# Side-chain substitutions in a minibinder directed at a PIN domain

The target was a PIN domain-containing protein from Chloroflexota.

Target sequence: MLRAFFDSSVLFSAAYSKTGHAHDLVRISAQGDLIIVVSNFVVGEARHNLSDLKVQKLTDLDQILSKASIEIVHVAKEEIIDAAHLIVLKDAPILAAAKAAKVDMLVSLDKKHILGRPELADYIGAAILSPKEAIEHIRGYDKL

Starting binder sequence: MSPIEKKVLKKIKKYFKENGISYSLDDILSVDFSDILSEEEREVLVELLYDNFFESEMEHDGEKSDAANKKIIKLLEKIE

Modelled complex:
């Protein structure tokens, strides 16, 4: 079964809107066809950002975390320091966690710092994909 | 605060002033410091952020995270 690490913005987007590709990945995971991998940092950052909006969206995040196939990984400070050599500091915990978790893909919406950088994919040993690209990748995997 | 932590904050403050950037944690987290800070200085910055922000986010303690944000901003305002 494929394992996809969600960055904080993807998890936020999935909780914020039920009509986007990020939420479609949640539906795939709730059917048992994808494991969503997150870290405590990712969940904490998504919760923090959603709490600035509305309480209703925090409930949506909680439902995602209870209904989807979720794996939570821990990342050490030293792994974050290592990743910080390659990427801006906001994304270092995410890159470190994706590498440590040995996921099949890192899913991100960050066109500036994460998407389109093959050296980061080499570093984590996994594909780096948008939510739309992740859905397409999963559909291609099913054909095999 | 250690001498290297002060040096890192001074370099960040100088960069923000020169580029018209308001002091914010969001900007510290989003700026590419690779041409501004040495490798050792970037590691010190990660340590500072870990102890003051990343850890509280991992604990899901938003009030602690907000306090850390304000602390870092005040340190930048005061550093010469």
């Amino acid at each position: 079964m494929l394992r996809a690490f969600f960055d904080s913005s993807v998890l936020f987007s999935a909780a914020y809107s039920k009509t986007g590709h990020a939420h479609d990945l949640v539906r795939i995971s709730a059917q048992g066809d994808l494991i969503i991998v997150v870290s405590n940092f990712v969940v904490g950052e998504a919760r923090h950002n959603l709490s600035d909006l509305k309480v209703q969206k925090l409930t949506d995040l909680d439902q995602i975390l209870s209904k989807a196939s979720i794996e939570i990984v821990h990342v050490a400070k030293e792994e974050i320091i290592d990743a910080a050599h390659l990427i801006v500091l906001k994304d270092a915990p995410i890159l470190a966690a994706a590498k440590a978790a040995k996921v099949d893909m890192l899913v991100s919406l960050d066109k500036k710092h994460i998407l389109g950088r093959p050296e980061l994919a080499d570093y984590i040993g996994a594909a780096i994909l948008s939510p739309k690209e992740a859905i397409e990748h999963i559909r291609g995997y099913d054909k095999l | 605060m250690s001498p290297i932590e002060k040096k890192v904050l001074k370099k960040i403050k100088k960069y923000f002033k020169e580029n018209g950037i308001s002091y914010s944690l969001d900007d510290i987290l989003s700026v590419d410091f690779s041409d501004i800070l040495s490798e050792e200085e970037r590691e010190v910055l990660v340590e500072l952020l870990y102890d003051n922000f990343f850890e509280s986010e991992m604990e899901h303690d938003g009030e602690k995270s907000d306090a850390a944000n304000k602390k870092i901003i005040k340190l930048l305002e005061k550093i010469e």

All structures and binding outcomes described here came from computational prediction, and none was measured.

## 1. M58Y

With M58Y, the binder was predicted to hold the target less firmly than the starting design, which remained the template (the best design so far). In binder helix 4, M58 had rested against target N40 and F41. Tyrosine kept F41 but exchanged N40 for G44 and E45, while binder L49, D51 and F54 lost contacts, suggesting that the rigid ring displaced the binder.

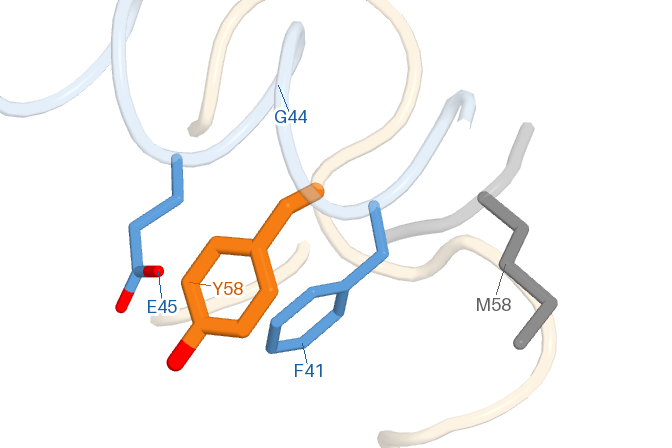
M58Y, with the old binder laid onto the new pose, showing the old side chain in gray, the new in orange and target F41, G44 and E45 in blue. Each close-up shows one of several predicted models, with close polar atoms joined by dashes; the discussion ignores those that don't recur across predictions.

## 2. M58W

The model indicated that M58W weakened the interface. Tryptophan lay against target F41 and G44 without reaching N40, and binder V46, L49 and F54 parted from target I80, L89 and F41, respectively. Flexible methionine apparently fitted this site better than either aromatic residue, and it was retained.

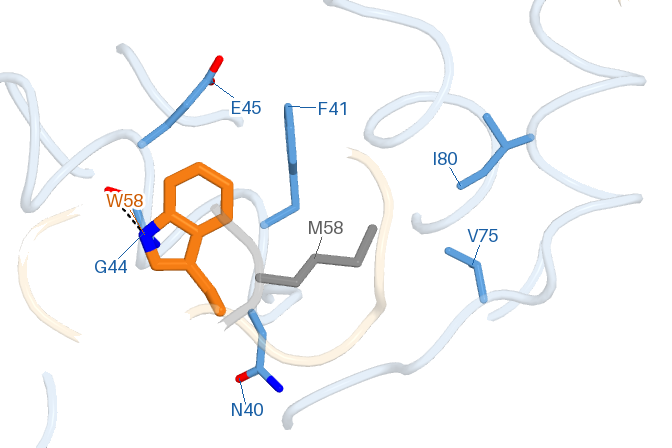
M58W among target N40, F41, G44, E45, V75 and I80.

## 3. L45T

The L45T variant was predicted to engage the target far less strongly than the template did. From binder helix 3, L45 had made a hydrophobic contact with target L89, which the shorter, more polar threonine may have been unable to maintain. The variant could not be placed reliably on the target and was discarded.

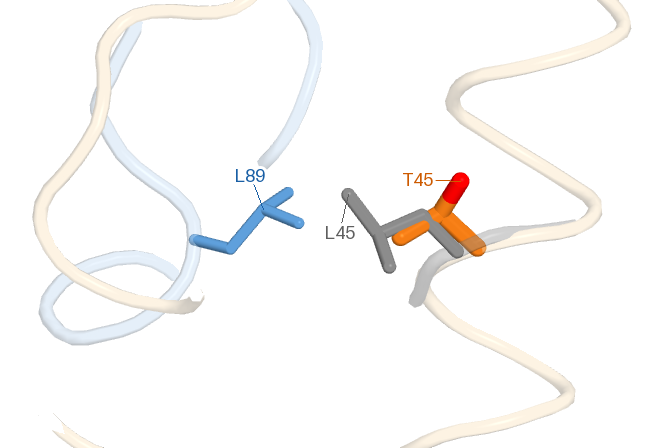
L45T beside target L89.

## 4. E47K

The E47K variant was computed to bind far worse and was rejected. E47, in binder helix 3, had leaned on target I81, but no dependable arrangement emerged with lysine. Reversing the charge near target K77, which formed a salt bridge with binder D51, may have introduced repulsion.

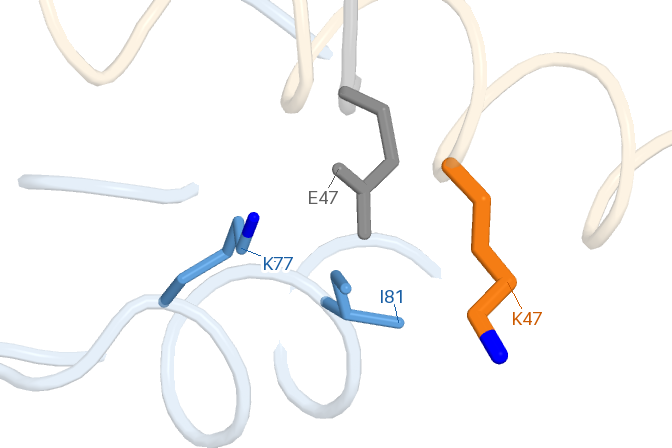
E47K near target K77 and I81.

## 5. H60G

Relative to the template, H60G was expected to bind worse. The binder's loop histidine had hydrogen-bonded to the backbone of target N40 and covered V43, G44 and R47. Glycine only grazed G44, and binder D66 lost its hydrogen bond to target H48. Removing the side chain probably cost packing and loosened the loop, and histidine was kept.

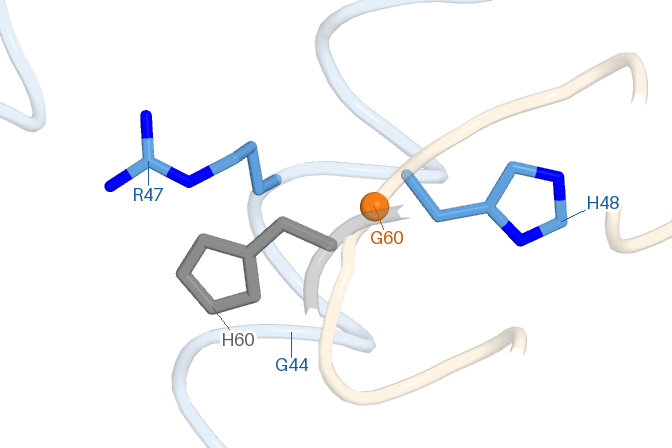
H60G with target G44, R47 and H48, the old binder laid onto the new pose.

## 6. Y50F/E57R

With Y50F/E57R, the modelled binder held the target about as firmly, leaving the template unchanged. F50 preserved the tyrosine's contacts with target K77 and I80. In binder helix 4, R57 still met target F41 and H48, and added contact with G44 and a salt bridge to E45. However, the hydrogen bonds from binder E57 and D66 to target H48 disappeared, so gains and losses may have cancelled.

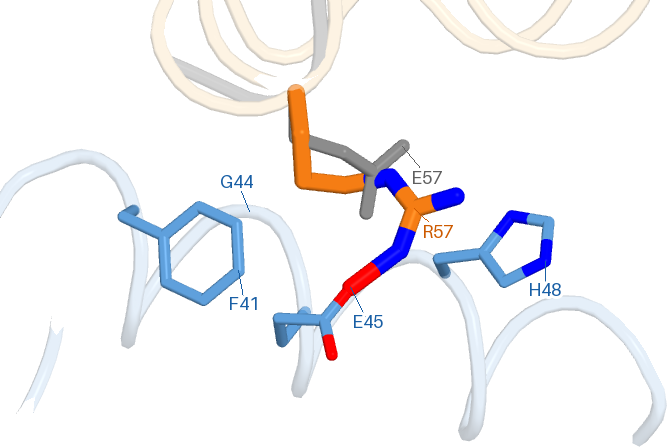
E57R with target F41, G44, E45 and H48.

## 7. E57N

According to the model, E57N weakened the interface, and it was not adopted. Asparagine kept target F41 but lost the glutamate's packing and hydrogen bond with H48, plausibly because it was too short. Binder F53 gained contact with target F41, whereas binder V46, L49 and D51 separated from target I80, L89 and K77, respectively.

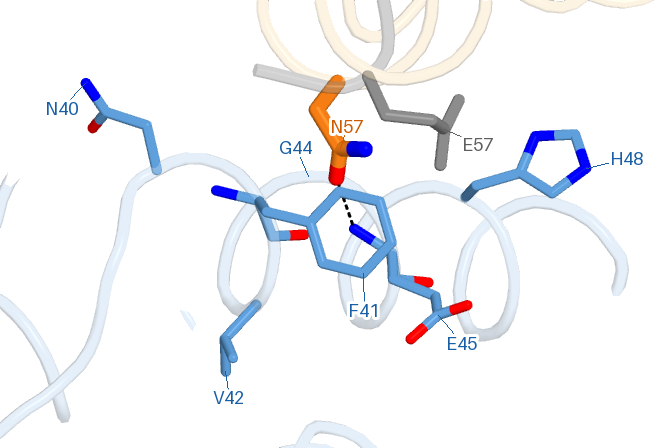
E57N among target N40, F41, V42, G44, E45 and H48.

## 8. L45F/Y50F

In the prediction, the L45F/Y50F variant engaged the target much less strongly than the template did, and it was dropped. Binder L45 had touched target L89, and binder Y50 target K77 and I80; the new contacts could not be assigned with confidence. Because Y50F had been tolerated alongside E57R, crowding by F45 seemed the likelier cause, although L45F was not tested alone.

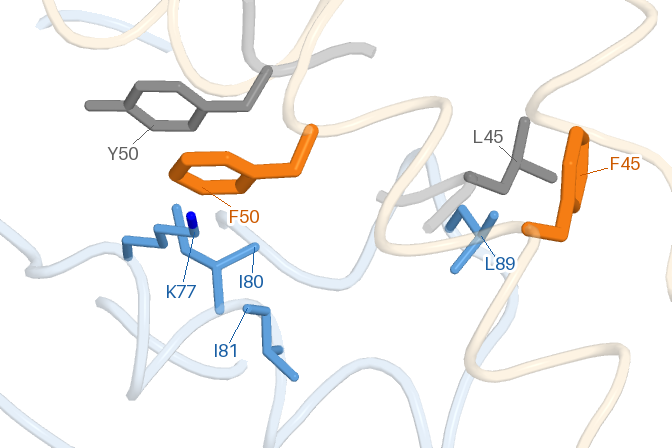
L45F/Y50F with target K77, I80, I81 and L89.

## 9. L45Q/E57N

The L45Q/E57N variant was predicted to bind far worse and was set aside. It gave no trustworthy complex to inspect. E57N alone had already broken contact with target H48, and a polar glutamine facing hydrophobic target L89 probably added to that penalty.

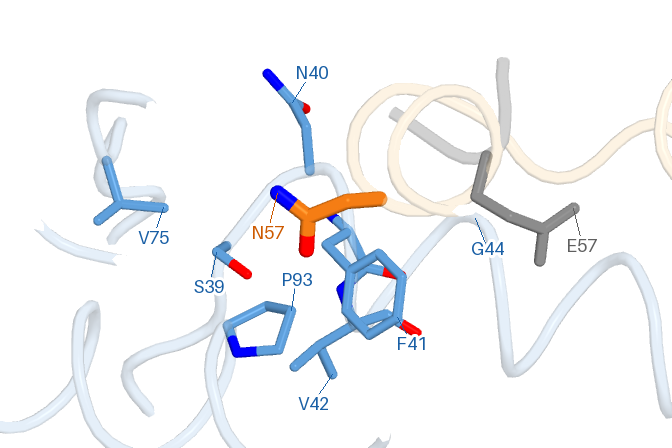
E57N, with the variant laid onto the earlier design's pose, near target S39, N40, F41, V42, G44, V75 and P93.

## 10. G62Y

Compared with the template, G62Y was expected to bind better, and it became the new template. G62, in binder helix 5, had only brushed target H48. Tyrosine spread across target G44, R47 and H48 and hydrogen-bonded to the G44 backbone. Glycine leaves a helix surface open, so covering target G44 with a ring plausibly outweighed the contacts that binder H60 lost with target N40 and V43.

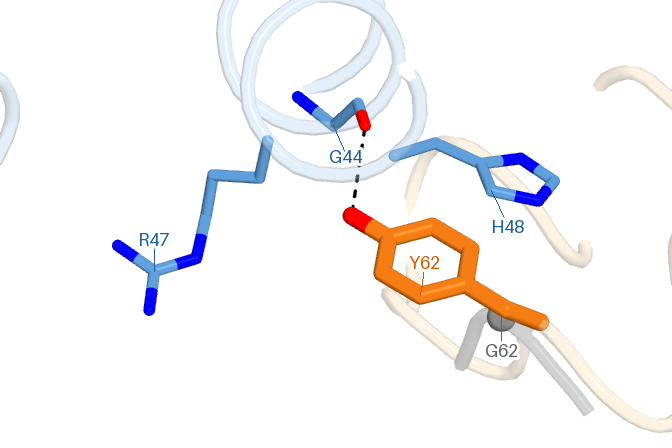
G62Y against target G44, R47 and H48.

## 11. Y62F

With Y62F, the binder was computed to hold the target more firmly, and the mutation was carried forward. Phenylalanine gave up the hydrogen bond but kept the packing against target G44, R47 and H48, while binder H60 gained contact with target R47. The ring therefore appeared to supply the benefit. The hydroxyl's bond may not have repaid the cost of removing it from water.

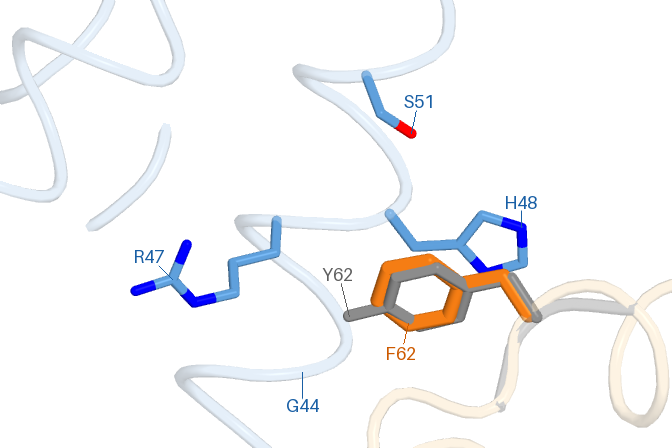
Y62F with target G44, R47, H48 and S51.

## 12. Y50F

The model suggested that Y50F left the interface about as strong as before. Either ring, projecting from binder helix 3, lay against target K77 and I80, implying that the hydroxyl contributed little. The template kept Y50.

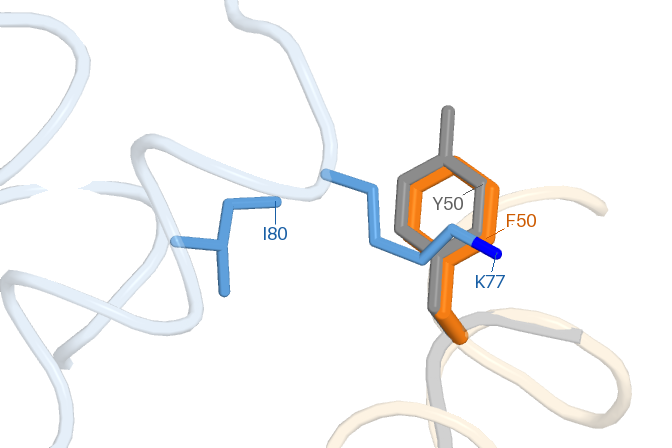
Y50F beside target K77 and I80.

## 13. M58I/F62Y

The M58I/F62Y variant was modelled as engaging the target far less strongly than the template did, and neither mutation was kept. I58 retained target F41 but lost N40. Y62 recovered its hydrogen bond to the target G44 backbone but left R47. Binder H60 likewise traded target R47 for a bond to the N40 backbone, and binder V46 lost target I80. Restoring tyrosine undid an earlier gain, and the branched isoleucine may have compounded the loss.

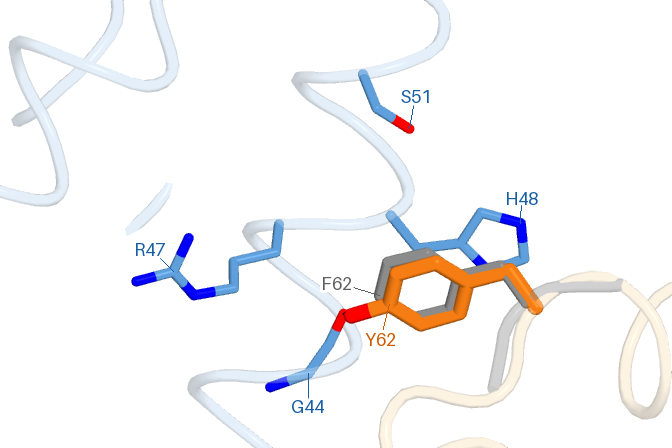
F62Y with target G44, R47, H48 and S51.

## 14. E57N

On the template carrying F62, the E57N variant was predicted to bind much worse and was rejected. Asparagine again kept target F41 and lost H48; this time binder D66 also lost its hydrogen bond to H48, and binder M58 left target N40. Binder F53 reached target F41, and binder H60 exchanged target R47 for the N40 backbone, but these adjustments apparently did not compensate.

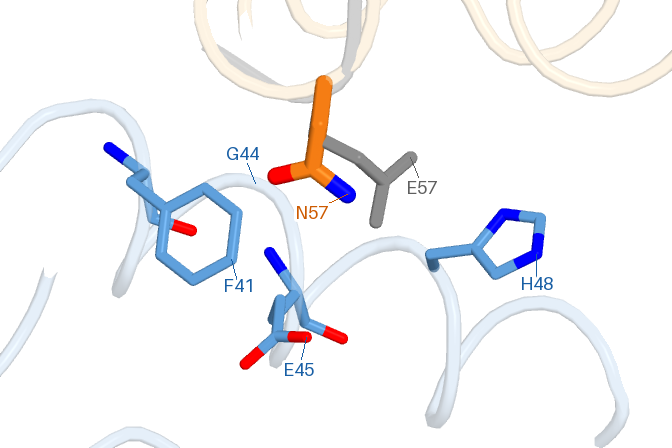
E57N near target F41, G44, E45 and H48.

## 15. H60I

Relative to the template, H60I was expected to bind far worse, so histidine stayed. It had lain across target V43, G44 and R47, whereas the isoleucine variant's position on the target was uncertain. Together with H60G, this suggested that the loop needed histidine's flat, polar ring.

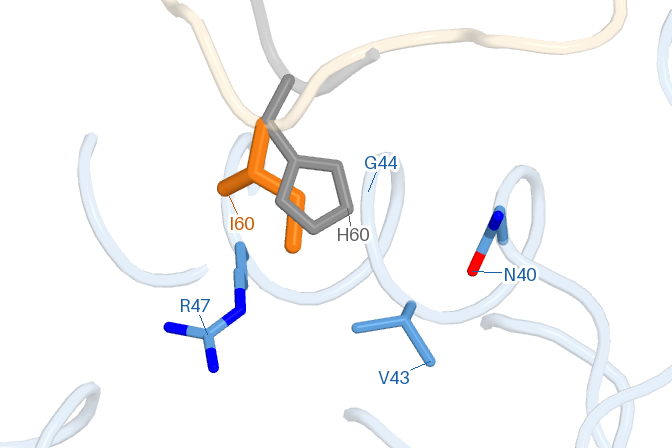
H60I with target N40, V43, G44 and R47.

## 16. D32Y/V46L

With D32Y/V46L, the binder's predicted hold on the target was much weaker, and the pair was discarded. Binder loop residue D32 had scarcely reached target V88, while V46 in helix 3 had sat against target I80 and I81. Either larger side chain might have caused crowding, but without a credible complex the cause remained unresolved.

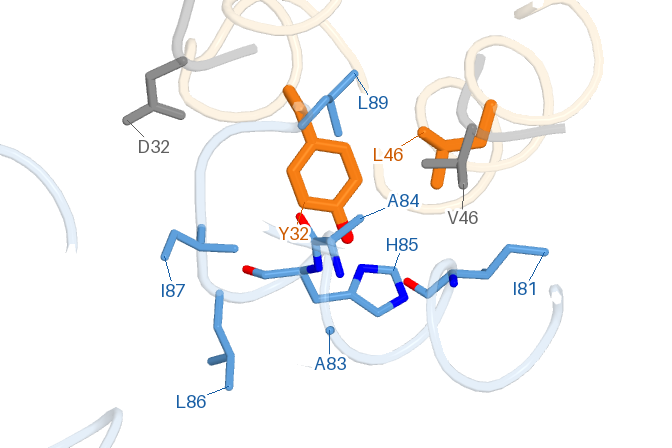
D32Y/V46L, with the variant laid onto the earlier design's pose, near target I81, A83, A84, H85, L86, I87 and L89.

## 17. R42I/E43S

The model indicated that R42I/E43S greatly strengthened the interface, and this variant became the template. In binder helix 3, R42 had hydrogen-bonded to the backbone of target A84; isoleucine instead packed against A84 and H85. S43 kept a hydrogen bond to target H85 but shed the glutamate's packing against I81 and H85.

Elsewhere, binder E39 gained a backbone hydrogen bond with target H85, binder F53 met target F41, and binder V46 shifted from target I80 to L89. Binder L49 and Y50 lost target L89 and I80, respectively. Replacing long, charged side chains with compact ones may have seated the helix better, although neither mutation could be credited separately.

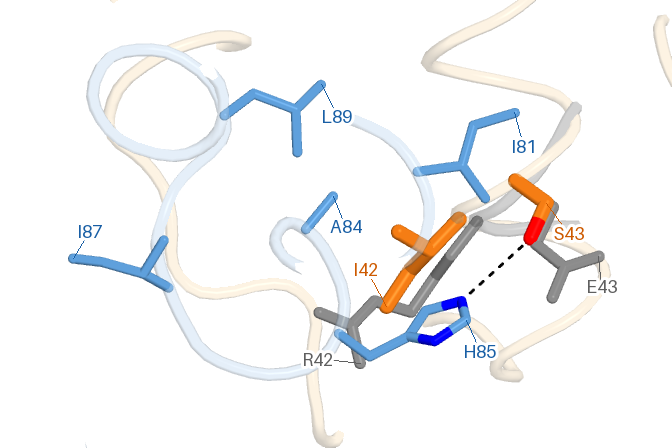
R42I/E43S with target I81, A84, H85, I87 and L89.

## 18. V31T

The V31T variant was computed to engage the target about as strongly as the template did, and it was not carried forward. Valine and threonine are similar in shape, and at this binder loop position each only skimmed target V88, which probably explained why polarity mattered little.

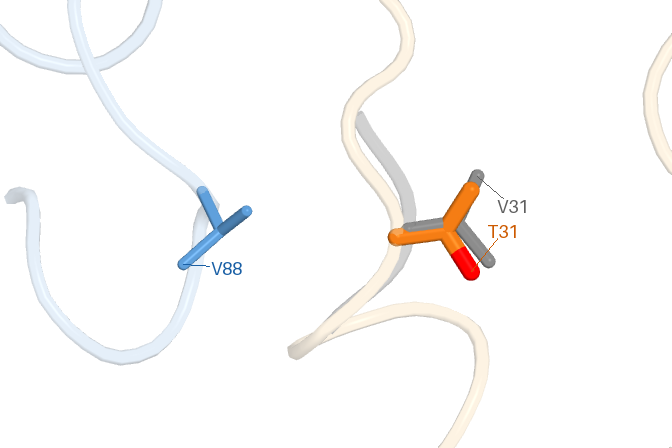
V31T beside target V88.

## 19. F54H

The F54H variant was predicted to bind far worse, and phenylalanine was retained. From binder helix 4, F54 had nestled against target F41, L89 and P93. No reliable binding arrangement was found with histidine, whose smaller, polar ring presumably suited this hydrophobic patch poorly.

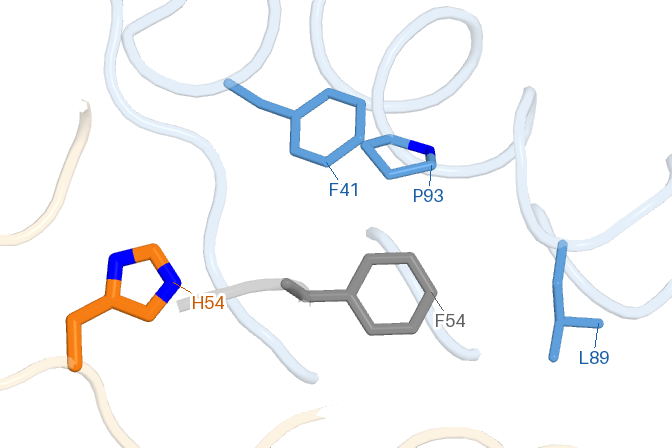
F54H, with the variant laid onto the earlier design's pose, near target F41, L89 and P93.

## The resulting design and the target's preferences

The best design overall was variant 17, which carried R42I/E43S/G62F relative to the start. It was predicted to bind far better than the starting design, with a confidently modelled interface.

Final binder sequence: MSPIEKKVLKKIKKYFKENGISYSLDDILSVDFSDILSEEEISVLVELLYDNFFESEMEHDFEKSDAANKKIIKLLEKIE

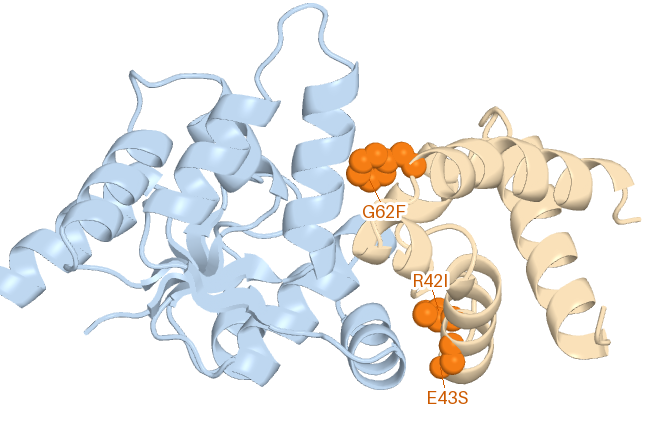
The whole final complex, with the target in pale blue, the binder in pale orange and side chains that differ from the start as orange spheres.

The predictions favored a hydrophobic center of closely fitted side chains: leucine at binder position 45 against target L89, phenylalanine at 54 against target F41, L89 and P93, and flexible methionine at 58 against target N40 and F41. Binder V46 and a ring at 50, either tyrosine or phenylalanine, extended this surface toward target I81 and K77. Binder L29 paired its backbone with target L89 and K90, but was never varied.

Along the target helix bearing G44, R47 and H48, the predictions favored histidine at binder position 60 and a ring at 62, preferably phenylalanine. Binder position 57 appeared to need a long polar side chain reaching target H48: glutamate served, as did arginine alongside Y50F. Near target A84 and H85, binder I42 and S43 were favored as a pair.

The changes to avoid, on these predictions, were polar residues at binder positions 45 and 54, large rings at 58 and probably 45, a shortened side chain at 57, glycine or isoleucine at 60, and lysine at 47 near target K77.